The target is a DUF4325 domain-containing protein from Clostridium: MKIEKINVLCKYSINIEKNKFIIKGDGLFSKEDAEDYIKIFQNAIKTTDVKDLILIIDNGQFRMSFPDTKSFYENVCNAYINAEFKEKYIIMPENDIAKIQIRKNADRIFDYIKVISDINVIE

Our starting binder is a nanobody, numbered sequentially along its chain: DVQLVESGGGLVQPGGSLRLSCAASGDISNIVLNGWYRQAPGKQRELVATIDYRGNTNYADSVKGRFTISRDNAKNTVYLQMNSLRPEDTAVYYCNAVKQIRPFYPPDYWGQGTLVTVSS

The predicted pose of the binder on its target:
């Protein structure tokens, strides 16, 4: 399965390969883009049996264009944490500012989701 | 390829105002976001305000109602008007520009920073 959306400044996709459910967000996300990104994830897990799948959240090329919004980050954290995958991993952004924003606003996610350097460390 | 120069920092008393300027030169094509960031001693750099290519603005909660970002396209200059300043606003302020370049990985450009000190 593959779902892909291309916007003006970003793109995001879901790709299921073997036992991996890969959600990837690339580029500069507005608040509206980021909200749609999480909505596409939530819709996909309603129609997919994910209990035997490994979630990979690939934020390597991810950047947001808006400052902290605690409620947005809480909703994102809950969506990822509550999804019933076998295992869950996140690739942190290469961009230092995006990295800082995730750590500042979504630090609780790391109690539930492990950081990896790239997708190839899983298998 | 983009050069950014900040000015307007200084020492100000609590409740005072400052206006920061960020002049852009060089290859300013394809800038899709301008921003102001700040870094206080011992803290990480944080986003304060942004203005995108359509003119939409966003502010950190800590500065809403006190700070205003604006852009003068004729002068290639972005401003941060800072009112009702507090000691916790003390930081080095950096301006930032983000370009849309293919592929979808928007590189950042940074100024050297201007110090704002809010102290009695």
């Amino acid at each position: 399965m593959k779902i892909e959306k291309i916007n003006v400044l970003c793109k995001y996709s879901i790709n299921i390969e073997k036992n991996k459910f890969i959600i990837k967000g690339d580029g500069l996300f507005s608040k509206e883009d980021a909200e749609d990104y999480i909505k596409i994830f939530q819709n996909a897990i309603k129609t997919t049996d994910v209990k035997d799948l490994i979630l990979i959240i690939d934020n390597g090329q991810f950047r947001m264009s808006f400052p902290d919004t605690k409620s947005f980050y809480e909703n994102v954290c809950n969506a990822y944490i509550n999804a019933e995958f076998k295992e869950k991993y996140i690739i942190m952004p290469e961009n230092d500012i995006a990295k800082i924003q995730i750590r500042k606003n979504a630090d609780r996610i790391f109690d539930y989701i492990k950081v990896i350097s790239d997708i190839n460390v899983i298998e | 390829d983009v050069q950014l120069v900040e000015s307007g920092g200084g020492l100000v008393q609590p409740g005072g105002s400052l206006r920061l300027s960020c002049a852009a030169s060089g290859d300013i094509s394809n800038i899709v976001l301008n921003g102001w960031y700040r870094q206080a001693p011992g803290k990480q750099r944080e986003l304060v305000a942004t203005i995108d290519y359509r003119g939409n603005t966003n502010y950190a909660d800590s500065v809403k109602g006190r700070f205003t970002i604006s852009r003068d396209n004729a002068k290639n200059t972005v401003y941060l008007q800072m009112n009702s300043l507090r000691p916790e606003d003390t930081a080095v302020y950096y301006c930032n520009a983000v370009k849309q370049i293919r592929p979808f990985y928007p590189p950042d450009y940074w100024g050297q920073g201007t110090l704002v000190t809010v102290s009695s």

Every structure and binding effect here is computed, with nothing measured.

We begin with L33W+Q100L+Y105K+P106V. The binder's Leu33 rests on target Leu28 and Ser65, while its CDR3 residues Gln100, Tyr105 and Pro106 meet target Leu9, Gln61 and Gly27, respectively. After these replacements, the binder is predicted to show a large gain in affinity, and this mutant becomes the baseline.

Trp33 keeps both contacts and hydrogen-bonds to the target's Ser65 backbone, as binder Thr50 stops doing so. Val106 reaches target Leu28 as well as Gly27, Leu100 stays on Leu9, and Lys105 has no steady partner. Binder Asn96 gains a hydrogen bond to target Arg63. Better cover for the target's two leucines may help, but we cannot credit any one replacement.

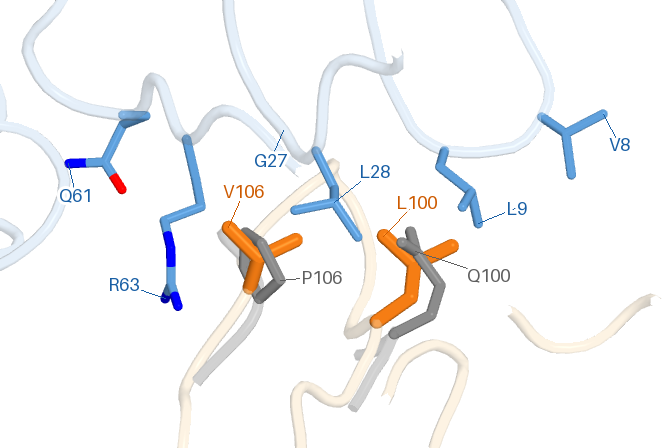
P106V and Q100L beside target Leu9, Gly27 and Leu28, with old side chains gray, new ones orange and target residues blue. In every panel, a dashed line is a polar contact in that particular model; only those that persist from model to model count as bonds in the text.

Next is N58D+L100A+F104Y. Asn58 touches target Pro67, Leu100 touches Leu9, and Phe104 spans target Ile6, Leu9, Cys10, Lys11 and Asp26. Carrying these replacements, the binder is expected to attach far less firmly than the baseline. It shifts position: Asp58 leaves Pro67, and although Tyr104 hydrogen-bonds to target Val8 and Lys11, binder Trp33 loses Ser65. The new bonds apparently cannot repay the disturbed packing.

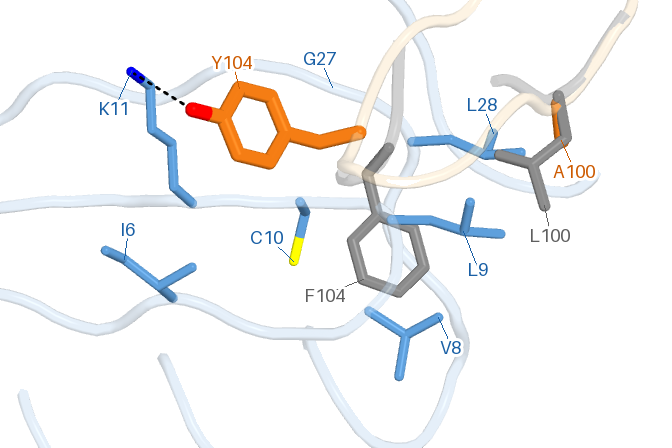
F104Y and L100A near target Val8, Leu9 and Lys11, with the old binder laid onto the new pose.

In Y53W+Y59I, both replacements fall in CDR2, where Tyr53 lies against target Val8 and Leu9, and Tyr59 grazes target Pro67. For this mutant, modelled binding deteriorates. Ile59 remains marginal, while Trp53 keeps Val8 but loses Leu9, suggesting that the larger ring fits this hydrophobic patch less well.

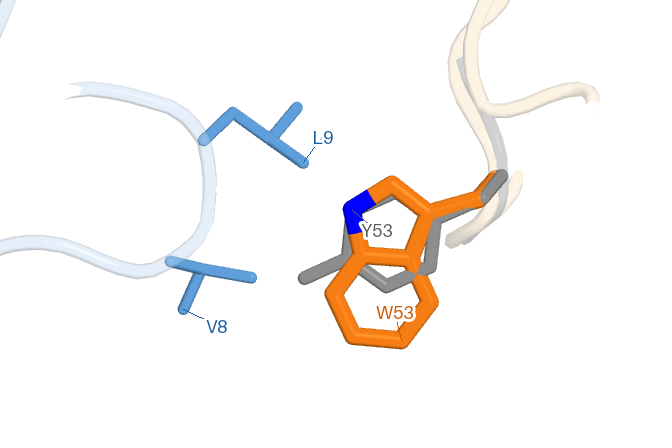
Y53W beside target Val8 and Leu9.

Now take V32M+W33E+N58W+L100I. Val32 and Leu100 share target Leu9, Trp33 holds Leu28 and Ser65, and Asn58 meets Pro67. What this mutant produces is much weaker predicted binding. Glu33 trades the tryptophan's contacts for a salt bridge to target Arg63, which loses its hydrogen bonds to binder Tyr37 and Asn96. The new charge may compete with the arginine's existing partners, outweighing extra packing by Met32 and Trp58.

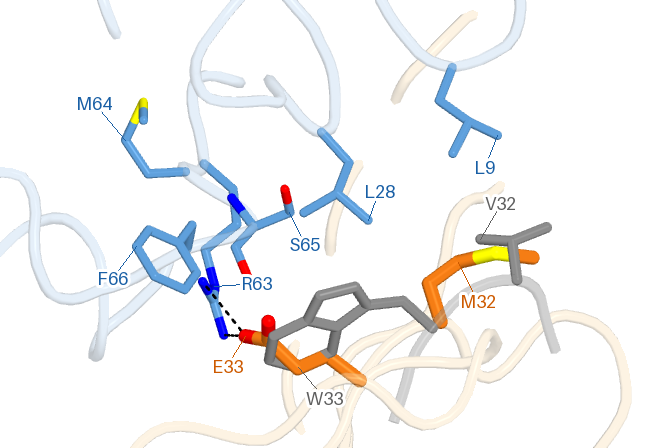
W33E and V32M among target Leu9, Leu28, Arg63 and Ser65.

W33L+L100Q+F104Y+V106F restores two starting residues, facing target Leu28, Ser65 and Leu9. It also alters Phe104, on the patch around target Cys10, and Val106, on Gly27 and Leu28. The prediction for this mutant: about the same affinity as the baseline, which we keep.

Leu33 holds only Ser65 and Gln100 scarcely reaches Leu9, but Phe106 covers target Leu9, Gly27 and Leu28 and makes a backbone hydrogen bond to Arg63. Binder Thr50 also regains its bond to Ser65. These gains may offset the losses, and tyrosine at 104 seems tolerable in this company.

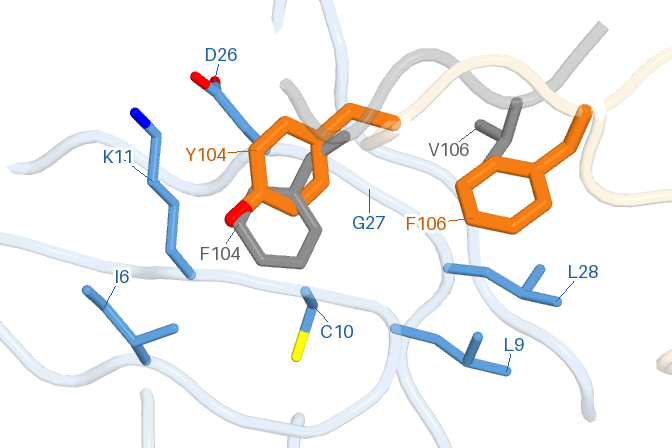
F104Y and V106F with target Leu9, Cys10, Gly27 and Leu28.

W33F+Y59M+F104Y+D108T changes the rings facing target Ser65, Pro67 and Cys10, along with Asp108, which forms a salt bridge with target Arg63 and a hydrogen bond with Asn95. This mutant loses a great deal of predicted affinity. No reliable pose emerges, so contacts cannot explain the result, though removing the arginine's charge partner is a plausible cause.

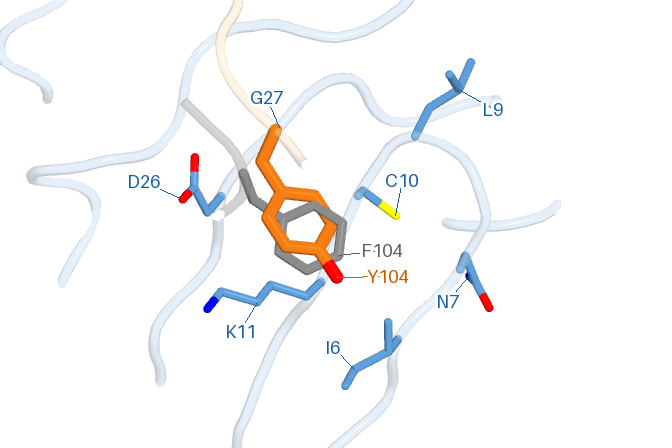
F104Y with target Ile6, Leu9, Cys10 and Lys11.

Consider Y53F+P103A+P107R. Tyr53 sits on target Val8 and Leu9, while neither CDR3 proline steadily touches the target. After these replacements, the binder shows a computed gain in affinity, giving us a new baseline.

Phe53 keeps both contacts, and Ala103 and Arg107 make no lasting ones. Elsewhere, binder Phe104 and Asp61 gain backbone hydrogen bonds to target Gly27 and Asp68, respectively, although the latter pairing brings like charges close. Binder Leu100 and Val106 lose some packing. Perhaps removing the prolines lets the loop's backbone settle more comfortably.

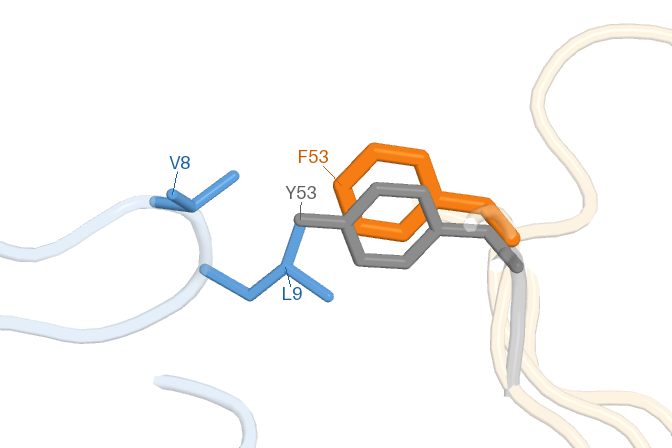
Y53F beside target Val8 and Leu9.

With W33L+F53Y+N58D+F104Y, we replace the binder's contacts to target Ser65, Val8, Pro67 and the Cys10 patch, in that order. Carrying this set, the binder is predicted to attach much less firmly. Leu33 now meets target Met64 and Pro67, Tyr53 moves to Phe66, and Tyr104 bonds to the backbone of Val8 instead of Gly27. The cost may come from CDR1 and CDR2 leaving their usual partners.

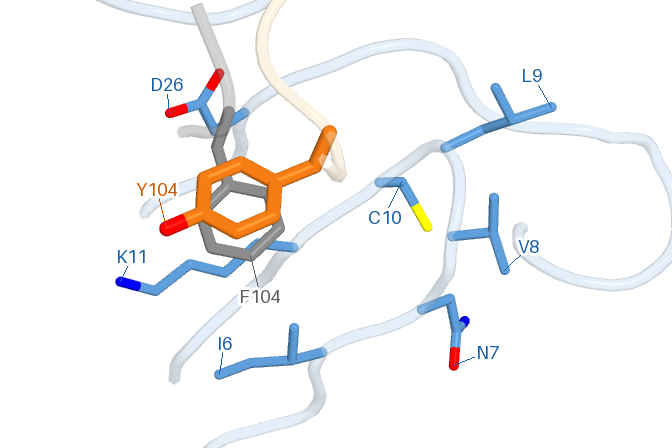
F104Y among target Val8, Leu9, Lys11 and Asp26.

In V32S+T50L+F53V, the outgoing Val32 and Phe53 both press on target Leu9, while Thr50 skims Ser65 and Pro67. For this mutant, predicted binding deteriorates sharply. Ser32 hardly reaches Leu9, Val53 has no stable contact, and binder Trp33 loses its hydrogen bond. The smaller residues probably cover Leu9 poorly, and Leu50 may crowd the tryptophan.

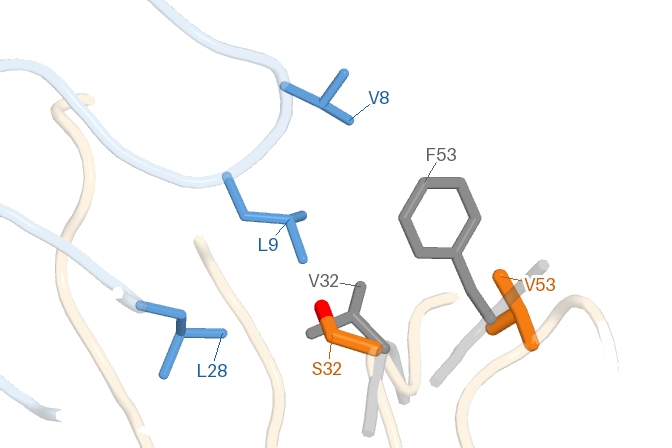
V32S and F53V near target Val8, Leu9 and Leu28.

T50A+F53Y shortens the threonine that skims target Ser65 and Pro67, and returns a hydroxyl to the ring on Val8 and Leu9. What this produces is tighter predicted binding, and we carry both replacements into the baseline.

Ala50 only brushes Ser65, and Tyr53 keeps Leu9. In the binder's framework, Arg45 now meets target Ile97 and Glu46 forms a salt bridge with target Lys104. Binder Asp61 also parts from target Asp68. A small residue at 50 may allow better seating and charge pairing, though it is not tested alone.

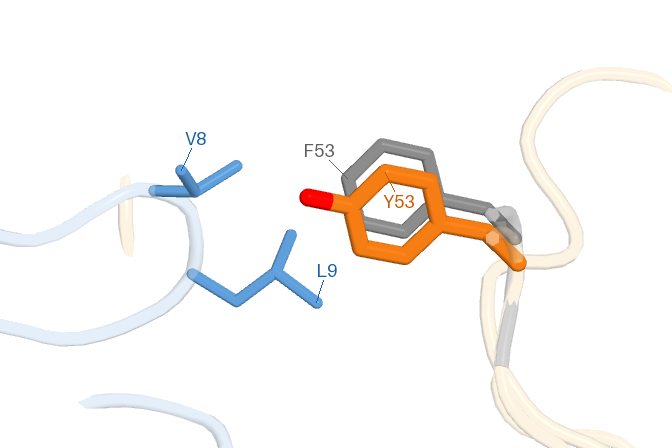
F53Y beside target Val8 and Leu9.

Next comes A50L+Y59M+F104L. Ala50 and Tyr59 lightly touch target Ser65 and Pro67, and Phe104 covers the Cys10 patch. The computed verdict: a large loss in affinity. Leu104 no longer reaches target Ile6, and binder Glu46 loses its salt bridge. As before, leucine at 50 accompanies the loss of Trp33's hydrogen bond, which supports the idea of crowding.

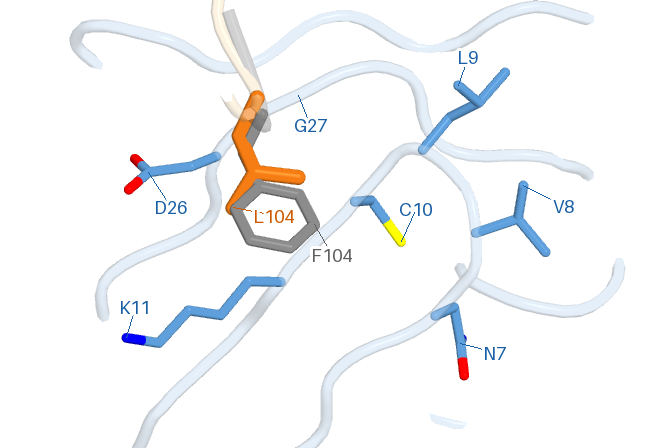
F104L with target Leu9, Cys10, Lys11 and Asp26.

In L100I+D108F, we replace a leucine that grazes target Leu9 and the aspartate that holds Arg63 and Asn95. This mutant is predicted to lose much of its affinity, and it cannot be placed on the target with confidence. The likelier cause is D108F, since a phenyl ring offers neither the charge nor the hydrogen bonding of a carboxylate.

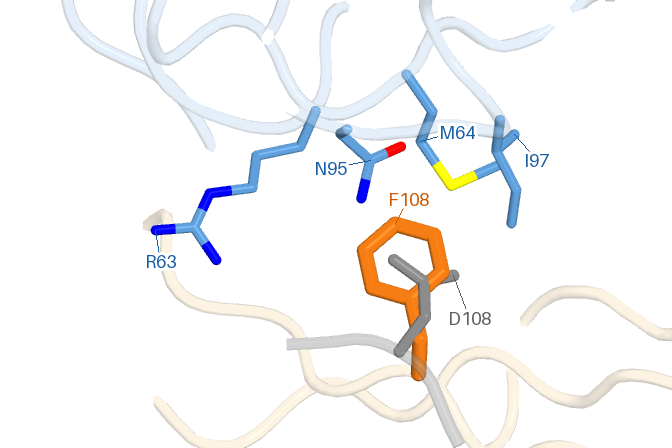
D108F near target Arg63, Asn95 and Ile97.

V32T+Y53V+F104M+V106F alters three residues that share target Leu9, plus Val106, which now rests against Arg63. After these replacements, the binder is expected to show a large loss in affinity. Thr32 keeps Leu9, but Val53 falls out of contact, and Met104 gives up target Ile6, Asp26 and the Gly27 bond. Broader packing by Phe106 apparently cannot make up for two missing rings.

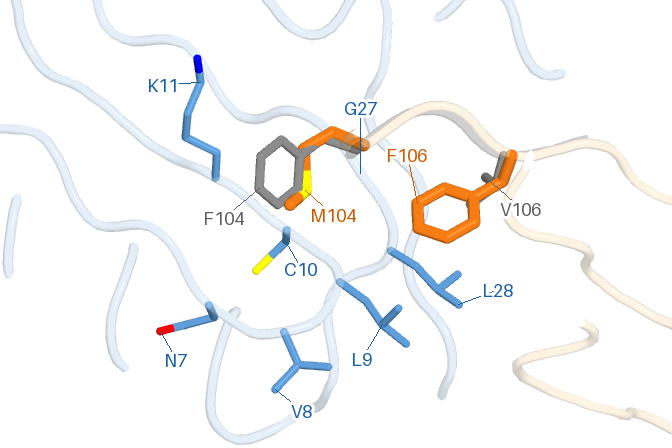
F104M and V106F among target Leu9, Cys10, Gly27 and Leu28.

Turn to V32R+A50T+Y59I+D108Y. Val32 lies on target Leu9, Ala50 and Tyr59 brush Ser65 and Pro67, and Asp108 pairs with Arg63. With these replacements, the modelled binder attaches far less firmly. There is no trustworthy pose to inspect, but a charge beside Leu9 and the loss of Arg63's acidic partner could both hurt.

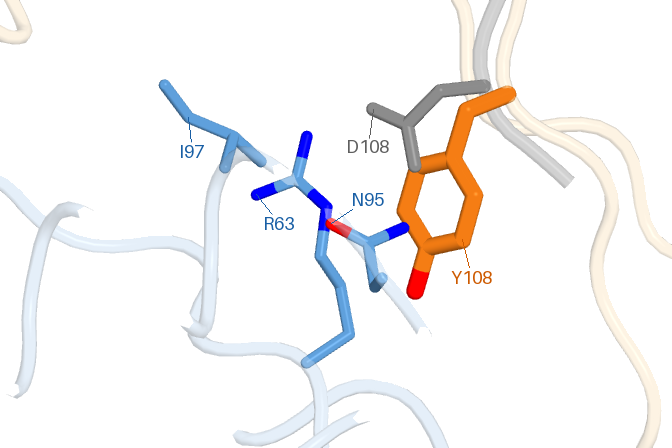
D108Y near target Arg63, Asn95 and Ile97, with the mutant laid onto the baseline's pose.

In V32I+F104V+K105L, the outgoing Val32 touches target Leu9, Phe104 spans the Cys10 patch, and Lys105 just reaches Gln61. For this mutant, computed binding deteriorates greatly. Its placement is too uncertain to read contacts, but valine is probably too short to cover the surface that phenylalanine does.

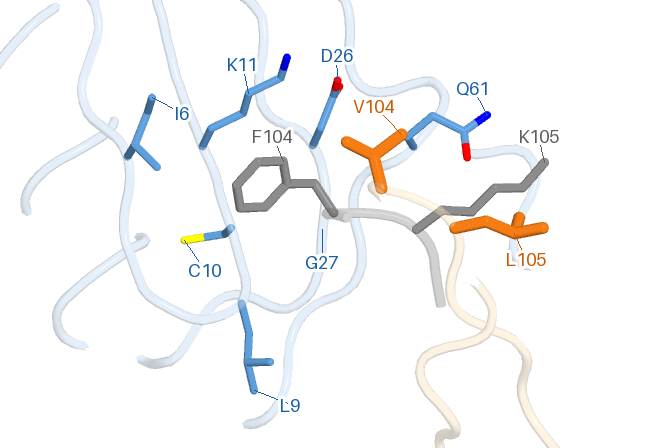
F104V and K105L near target Leu9, Cys10 and Gln61, with the mutant laid onto the baseline's pose.

W33Y+Y53L+L100V+D108S replaces the tryptophan on target Leu28 and Ser65, two neighbours of Leu9, and the aspartate on Arg63 and Asn95. What it produces is far weaker predicted binding. The binder shifts, with Tyr33 moving to target Met64 and Phe66. Val100 meets Leu9, but Leu53 finds no steady partner and Ser108 makes no salt bridge. Several anchors seem to give way together.

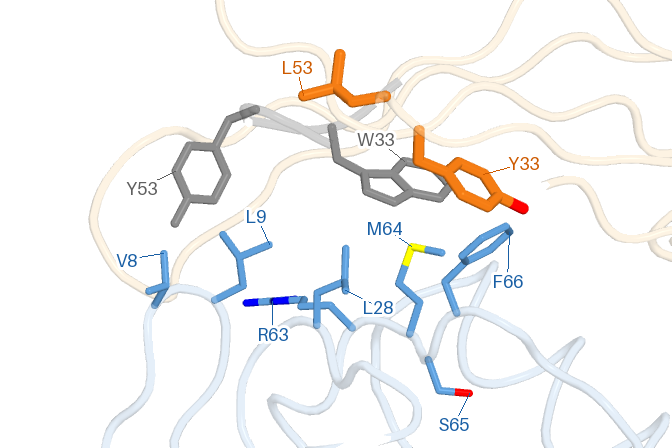
W33Y and Y53L with target Leu9, Leu28, Met64 and Phe66.

The best design overall carries L33W+T50A+Q100L+P103A+Y105K+P106V+P107R. It is predicted to bind far better than the start, through a confidently modelled interface.

Its sequence is: DVQLVESGGGLVQPGGSLRLSCAASGDISNIVWNGWYRQAPGKQRELVAAIDYRGNTNYADSVKGRFTISRDNAKNTVYLQMNSLRPEDTAVYYCNAVKLIRAFKVRDYWGQGTLVTVSS

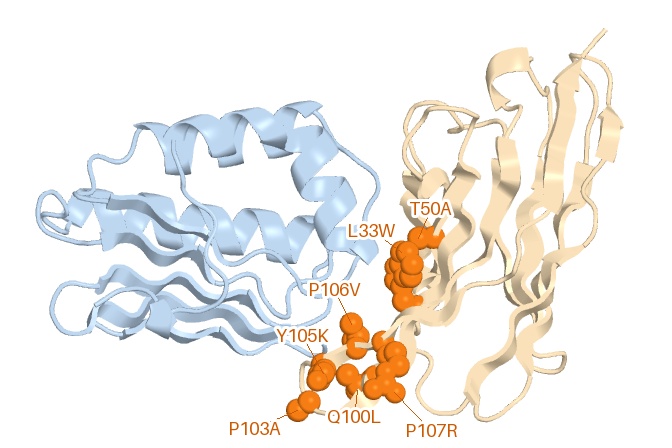
The whole final complex, with the target pale blue, the binder pale orange and side chains that differ from the start as orange spheres.

So what does this target want? Because replacements always come in groups here, each preference is an inference. The predictions favor an aromatic ring at binder position 104, preferably phenylalanine, across the patch around target Cys10. They also favor Asp108 against target Arg63 and Asn95, as every mutant lacking it fares far worse. Target Leu9 is best served by Val32 and by tyrosine or phenylalanine at 53. Trp33 both covers target Leu28 and bonds to the Ser65 backbone, although leucine is tolerated in a mutant that includes Phe106.

Around these anchors, the predictions favor a small residue at binder position 50 and a CDR3 with fewer prolines. They retain the framework's contacts: Tyr37 and Trp110 on target Ile97, Leu47 on target Phe66 and Pro67, and Glu46 opposite target Lys104. They argue against nonaromatic residues at binder positions 53 and 104, tryptophan at 53, leucine at 50, charges at 32, 33 or 58, and giving up the acid at 108.